User: Which surface of this DUF1905 domain-containing protein does my antibody Fv cover?

Target: MLDETFRAKVWTQESTGAWHFVTLPANLSKRIRTLTAGQLKPFGSFRVKARTGLTRWETSLFHDSKRDAFLLPVKADVRRKEKIKIGDAIEVSVSFDLPG

Starting Fv: VH: DVQLQESGPSLVKPSQTLSLTCSVTGDSPINGTDSWIRKFPGNRLEYMGYVDYDEETYYNPSLKSRISITRDTSKNQYYLDLNSVTTEDTATYYCANNGSGYWGQGTLVTVSA VL: DIVLTQSPATLSVTPGNSVSLSCRASQSVDFELHWYQQKSHESPRLLIKFATMSASGIPSRFSGSGSGTDFTLSINSVETEDFGMYFCQQSQDEPMTFGGGTKLEIK

Structure prediction before any mutation:
Amino acid sequence: MLDETFRAKVWTQESTGAWHFVTLPANLSKRIRTLTAGQLKPFGSFRVKARTGLTRWETSLFHDSKRDAFLLPVKADVRRKEKIKIGDAIEVSVSFDLPG
Amino acid sequence: DVQLQESGPSLVKPSQTLSLTCSVTGDSPINGTDSWIRKFPGNRLEYMGYVDYDEETYYNPSLKSRISITRDTSKNQYYLDLNSVTTEDTATYYCANNGSGYWGQGTLVTVSA
Amino acid sequence: DIVLTQSPATLSVTPGNSVSLSCRASQSVDFELHWYQQKSHESPRLLIKFATMSASGIPSRFSGSGSGTDFTLSINSVETEDFGMYFCQQSQDEPMTFGGGTKLEIK
């Protein structure tokens, strides 16, 4: 089991109704890619458990080849519960089991 | 940013091996899944297989032991070998990088006696 | 194999009108659903990845929605350069599969 915490700014590609993401730091992203090598889905996604504040959710990390970093979706219900808006810096934990 | 280009024969005889090369140019892509996809007459797309970050391969079961995908990162190239072709392998063949969304222009390969 | 069913097979539209294209999966693909455009004599171009994320350089009139089994590509105010084939693709399970496509044509 790995559990990593980071701070990141919430962003979106489009204004209203678009998905919201945080970008994992580059060094954490490289470490995750190394630890999950050979087990990423073909588009570079990987299943994780996420937490911010008191809210937990399950989602996937999505690899962004332009940034060489993972993106984490911050779902709408999480944003409502934690009162998160575009531009907010949040502390996020991601955890996953090492593949066996 | 990145361009992919297929090269190889446009005509292959039945029972022969179809061999194609994908050349990648532009900014060196971060290691990802390097894929081959084909489009049959009638617009049906088939995902053939890929080579992943660790040089592990996945092949569509429909192609089983007929397919081989390999990569040479020193040349920025990866390759498709499809053994024992029949006329049903006539298709436009594309190389593509998953996730980044870059595709080659495609190359039509006809399998005909 | 996960079957992706695209509907309608052909969609006729007058430029300036908006359209929605459907892709339905035979089992959940979560957010692992991608949309491509292929115009005549061109290679496929990625429009939307992971159901909702626009690819680089894609006009804002293209948007994706859905998760699980039911997905939509929306094109607001269709332009003449938008006519062509649209495919969905899933990357949740191997083999990765494509839908049969929707042809977008001028009315």

Advisor: It covers a target loop carrying Pro42 and Phe43, and a neighbouring hydrophobic patch including Trp19, Phe21 and Phe62. The complexes are modelled and the binding outcomes predicted from them, so nothing here is measured. Binder residues are marked HC (heavy chain) or LC (light chain) and numbered sequentially along each chain; unmarked residues are the target's.

User: LC Glu32 hydrogen-bonds to Ser45. Is LC E32F harmful or helpful to the complex?

Advisor: Harmful, by prediction, so the starting design remains the incumbent, the best so far. The mutant has no reliable pose, though losing that hydrogen bond may contribute.

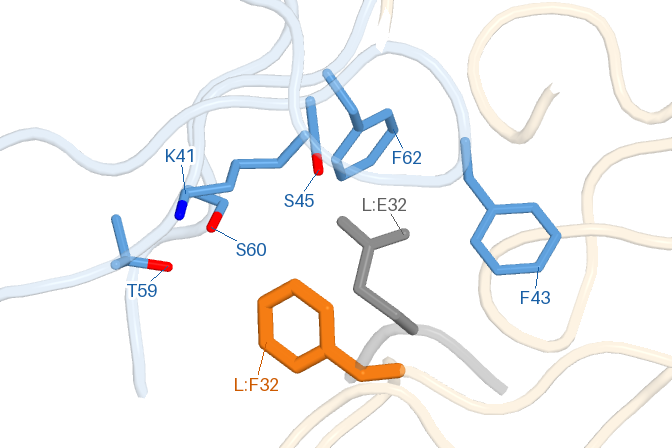
LC E32F near Phe43, Ser45, Ser60 and Phe62, with the old side chain gray, the new one orange and target residues blue. Each close-up shows one of several predicted models, with close polar atoms joined by dashes; the text goes by what most predictions agree on, which may be fewer bonds.

User: HC Asn98 contacts Pro42 and Phe43, LC Phe31 contacts Trp19 and Phe62, and LC Ser54 grazes Gln13. How would you describe the impact of HC N98T with LC F31V and S54R?

Advisor: Negative, the prediction suggests. The placement is uncertain. Valine may cover the aromatic patch less well than phenylalanine, but no edit can be blamed individually.

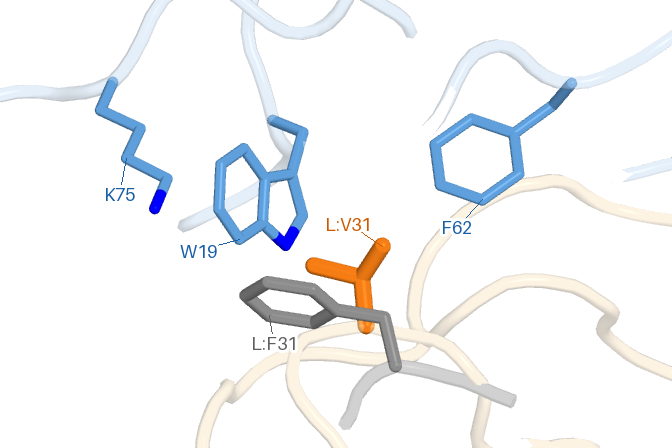
LC F31V near Trp19, Phe62 and Lys75.

User: HC Gly99 brushes Phe43, and LC Glu32 bonds to Ser45. What do HC G99D and LC E32H do to binding?

Advisor: They weaken predicted binding. No dependable pose emerges, so contacts cannot explain the loss.

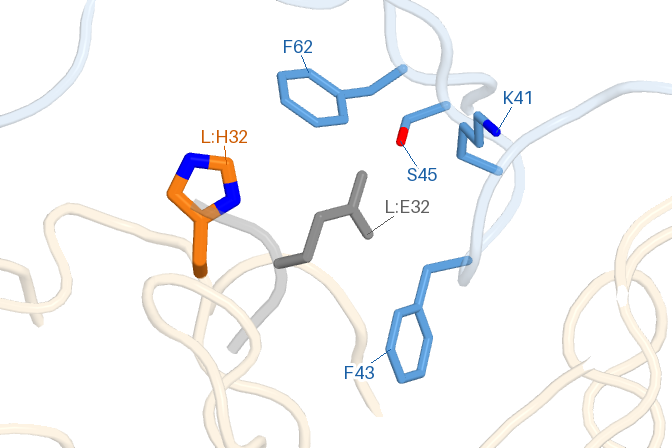
LC E32H near Lys41, Phe43, Ser45 and Phe62.

User: HC Tyr53 has no stable target contact, while HC Asn98 rests against Pro42 and Phe43. HC Y53A with N98E: good idea or bad?

Advisor: Good idea: predicted affinity rises, and this mutant becomes the incumbent. HC Glu98 touches the same pair, and HC Ala53 makes no lasting contact, so the contacts leave the gain unexplained.

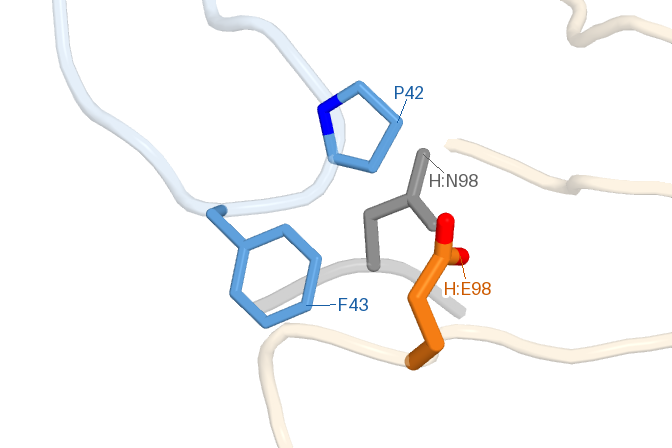
HC N98E beside Pro42 and Phe43, with the old binder laid onto the new pose.

User: LC Glu32 now hydrogen-bonds to Ser45 and Ser60. Is binding gained or reduced with LC E32S?

Advisor: Greatly reduced, in the prediction. The mutant cannot be placed with confidence, but serine is plausibly too short to bridge those partners or fill the space.

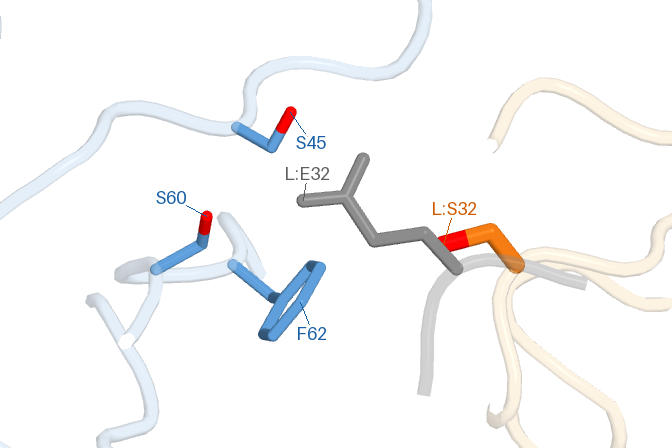
LC E32S near Ser45, Ser60 and Phe62.

User: HC Asp54, in CDR-H2, lies against Gly38. Is HC D54S harmful or helpful?

Advisor: Helpful, as modelled, and it carries forward. HC Ser54 hydrogen-bonds to the Gly38 backbone through both its backbone and its side chain, while HC Asp52 meets Gln39 and HC Ala53 meets Gly38. A small, neutral hydroxyl probably approaches exposed backbone more easily than a carboxylate.

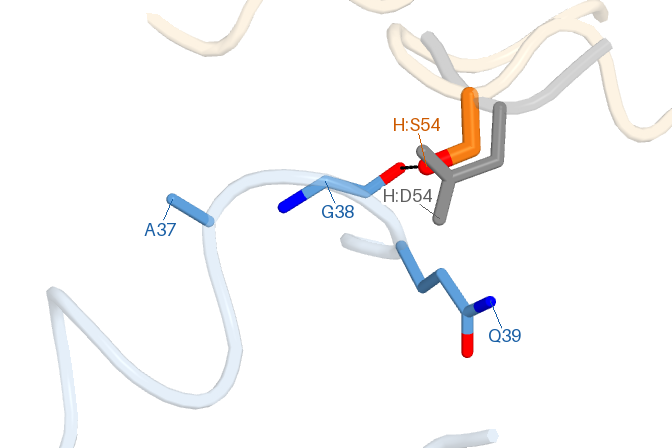
HC D54S beside Ala37, Gly38 and Gln39.

User: HC Gly32 has no stable contact, HC Gly99 shares a backbone hydrogen bond with Pro42, and LC Met53 touches Gln13, Phe21 and Phe62. What is the impact of HC G32K and G99E with LC M53I?

Advisor: Strongly positive, by prediction, making this the incumbent. HC Glu99 keeps the backbone bond, contacts Phe43 and forms a salt bridge with Arg33. LC Ile53 sits against Phe21, Phe62 and Leu71, while HC Lys32 finds no steady partner. HC Ile30 also reaches Arg33. Charge pairing and branched hydrophobic packing may both help, though their shares cannot be separated.

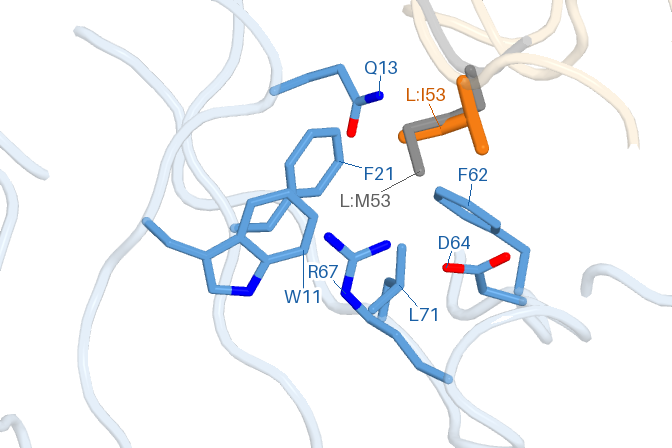
LC M53I among Gln13, Phe21, Phe62 and Leu71.

User: HC Asp52 contacts Gln39, and LC Asp30 forms a salt bridge with Arg47. What do HC D52N and LC D30F do?

Advisor: They weaken computed binding. LC Phe30 lies against Arg47 without pairing its charge, and HC Asn52 only skims Gly38 through Leu40. HC Glu56 gains a hydrogen bond to Gln39, apparently too little compensation.

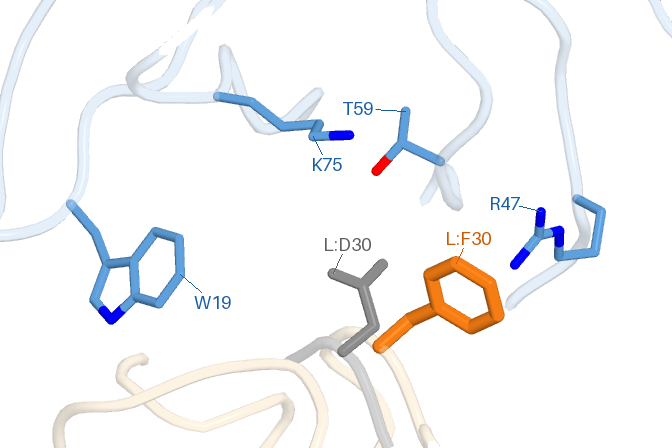
LC D30F near Trp19, Arg47 and Thr59.

User: HC Thr33 bonds to the Leu40 backbone and touches Pro42. LC Phe50 contacts Phe43, Ser45 and Phe62, and LC Ile53 contacts Phe21, Phe62 and Leu71. HC T33P with LC F50L and I53P: good idea or bad?

Advisor: Bad idea; predicted binding drops sharply. HC Pro33 keeps only Pro42, LC Leu50 keeps only Phe62, and LC Pro53 merely grazes Gln13. HC Asn31 also loses its hold on the target loop. Lost packing and hydrogen bonds probably add up, and the prolines may distort the binder's loops.

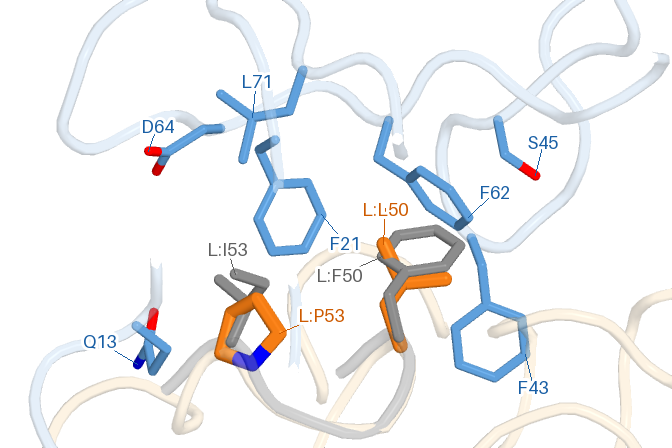
LC I53P and F50L near Phe21, Phe43, Phe62 and Leu71.

User: HC Ala53 touches Gly38, HC Glu99 engages Arg33, Pro42 and Phe43, and LC Phe50 spans Phe43, Ser45 and Phe62. Is binding gained or reduced with HC A53V and E99W plus LC F50I?

Advisor: Much reduced, as computed. HC Trp99 keeps the Pro42 bond and reaches Leu40, Gly44 and His63, but forfeits the salt bridge. LC Ile50 retains only Phe62. HC Val53 still touches Gly38, yet HC Ser54 loses its bonds there. Added bulk seems a poor substitute for these interactions.

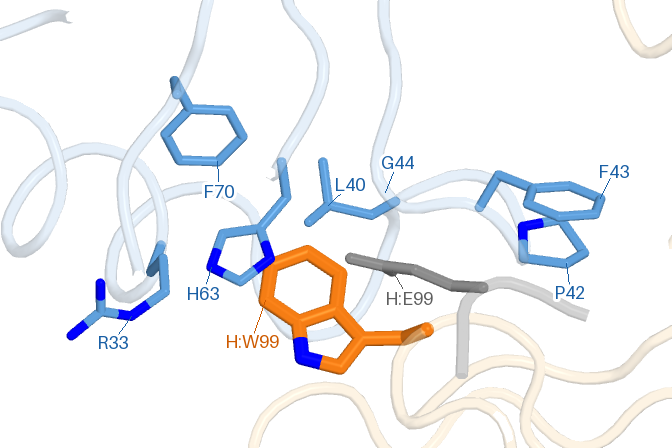
HC E99W near Arg33, Leu40, Pro42 and His63.

User: LC Ala51 brushes Trp19, next to LC Phe50 on Phe43, Ser45 and Phe62. Is LC F50L with A51G harmful or helpful?

Advisor: Harmful, the prediction says. LC Leu50 reaches only Phe62, LC Gly51 has no stable contact, and LC Glu32 loses its bonds to Ser45 and Ser60. Every mutant replacing LC Phe50 so far fares worse, suggesting that its ring ties the target loop to the hydrophobic patch, although none changes it alone.

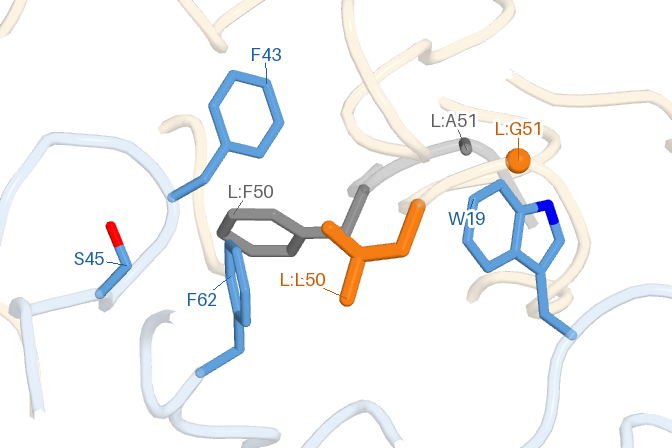
LC F50L and A51G near Trp19, Phe43, Ser45 and Phe62.

User: HC Asn31 touches Leu40 and bonds to the Lys41 backbone, while HC Ala53 rests on Gly38. How would you describe the impact of HC N31Q with A53S?

Advisor: Strongly negative, by prediction. HC Ser53 bonds to the Gly38 backbone, but HC Gln31 disengages, and HC Thr33 and HC Ser54 lose bonds to target backbone. The longer amide may not fit this closely spaced network, though either edit could disturb it.

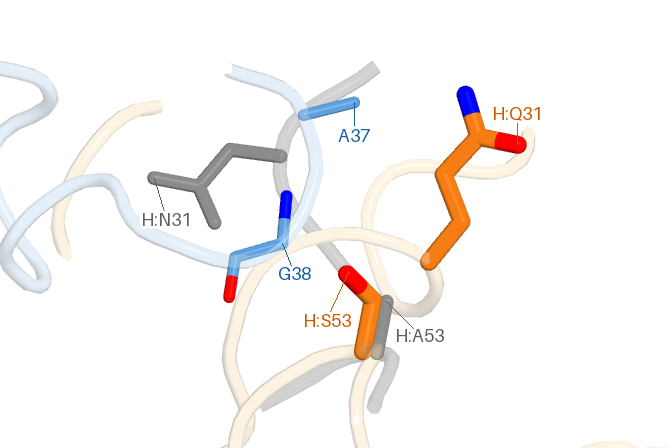
HC N31Q and A53S with Ala37 and Gly38, the old binder laid onto the new pose.

User: HC Glu99 engages Arg33, Pro42 and Phe43, framework LC Lys49 grazes His63, and LC Ile53 covers Phe21, Phe62 and Leu71. What does HC E99W with LC K49V and I53H do?

Advisor: It weakens modelled binding. HC Trp99 keeps the Pro42 bond and contacts Gly44 and His63, LC Val49 skims Phe43, and LC His53 touches Gln13 and Phe62. Likely costs are the missing salt bridge and a more polar group on the hydrophobic patch.

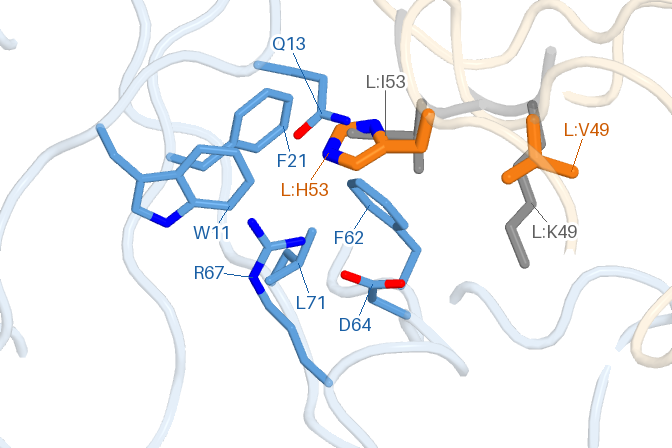
LC I53H and K49V with Gln13, Phe21, Phe62 and Leu71.

User: HC Glu98 lies against Pro42 and Phe43, and LC Ile53 against Phe21, Phe62 and Leu71. HC E98L with LC I53L: good idea or bad?

Advisor: Neither, really. Predicted binding holds steady, and the incumbent stays. HC Leu98 keeps both partners, while LC Leu53 retains Phe62 and Leu71. Unless the edits offset each other, packing seems to matter more than charge at HC position 98.

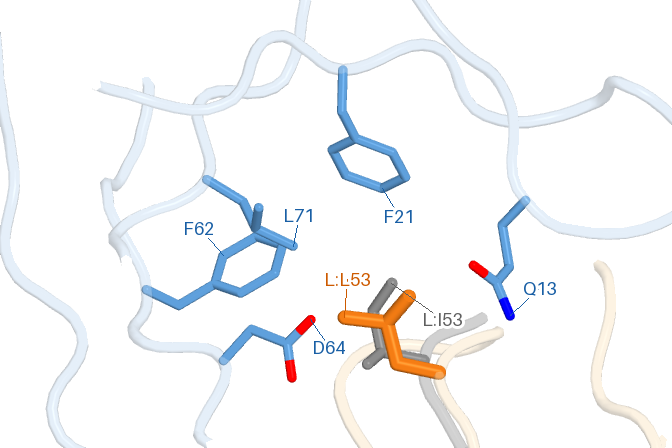
LC I53L near Phe21, Phe62 and Leu71.

User: HC Ser100 has no stable contact, LC Glu32 bonds to Ser45 and Ser60, and LC Ala51 brushes Trp19. Is binding gained or reduced with HC S100Y plus LC E32F and A51T?

Advisor: Gained, by prediction, and this mutant becomes the incumbent. HC Tyr100 hydrogen-bonds to Arg33, LC Phe32 rests on Ser60, LC Thr51 meets Trp19, and LC Thr52 picks up Phe21. LC E32F alone fares worse in the starting design, so its companions may outweigh a cost, or the altered interface may now accommodate the ring.

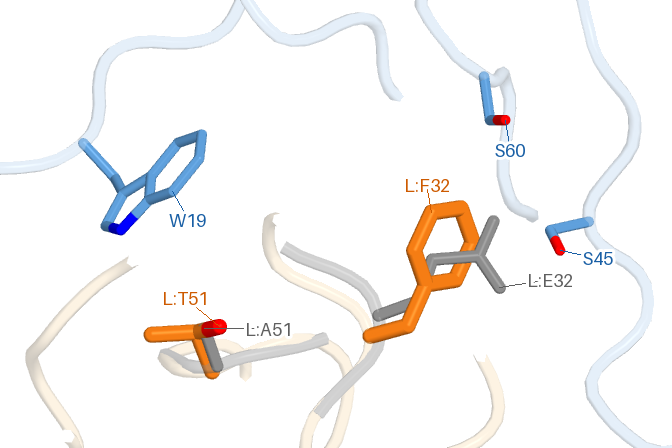
LC E32F and A51T near Trp19, Ser45 and Ser60.

User: HC Ser54 bonds to Gly38, LC Thr51 touches Trp19, and LC Met96 contacts Pro42 and Phe43. Is HC S54T with LC T51L and M96F harmful or helpful?

Advisor: Harmful, as modelled. HC Thr54 keeps the backbone bond to Gly38 but loses the side-chain one, and LC Phe96 loses Phe43. LC Leu51 still touches Trp19, though LC Ser67 no longer does. The larger side chains may fit these sites less closely.

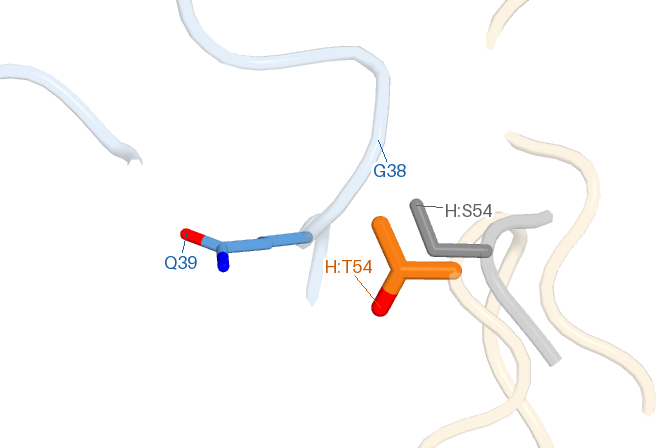
HC S54T beside Gly38 and Gln39.

User: Which design is best overall?

Advisor: The incumbent, predicted to bind far better than the start, with a confidently modelled interface. It carries HC G32K, Y53A, D54S, N98E, G99E and S100Y, plus LC E32F, A51T and M53I.

Final Fv: VH: DVQLQESGPSLVKPSQTLSLTCSVTGDSPINKTDSWIRKFPGNRLEYMGYVDASEETYYNPSLKSRISITRDTSKNQYYLDLNSVTTEDTATYYCANEEYGYWGQGTLVTVSA VL: DIVLTQSPATLSVTPGNSVSLSCRASQSVDFFLHWYQQKSHESPRLLIKFTTISASGIPSRFSGSGSGTDFTLSINSVETEDFGMYFCQQSQDEPMTFGGGTKLEIK

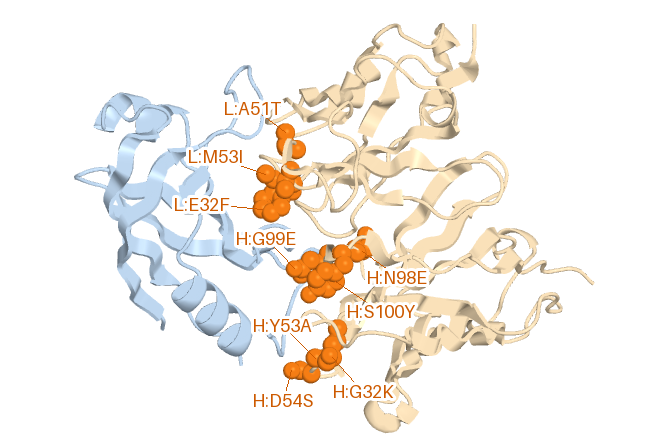
The whole final complex, with the target pale blue, the binder pale orange and side chains that differ from the start as orange spheres.

User: What does this target want from a binder?

Advisor: The predictions favor enclosing Pro42 and Phe43, with an aromatic ring at LC 50, methionine at LC 96, and glutamate or perhaps leucine at HC 98. The hydrophobic patch suits LC Phe31, LC Thr51 and a branched aliphatic side chain at LC 53.

The exposed backbone from Gly38 to Lys41 suits compact hydrogen-bonding residues: HC Asn31, HC Thr33 and HC Ser54, the last being the only gain traced to a single edit. The target's arginines favor acidic or hydrogen-bonding partners, with HC Glu99 and HC Tyr100 at Arg33 and, in earlier incumbents, LC Asp30 at Arg47.

The predictions disfavor serine at LC 32, where glutamate serves and phenylalanine succeeds only alongside other edits. Less certainly, since these edits come in groups, they argue against prolines at HC 33 and LC 53, removing the LC Phe50 ring, lengthening HC Asn31, and trading salt bridges for aromatic bulk.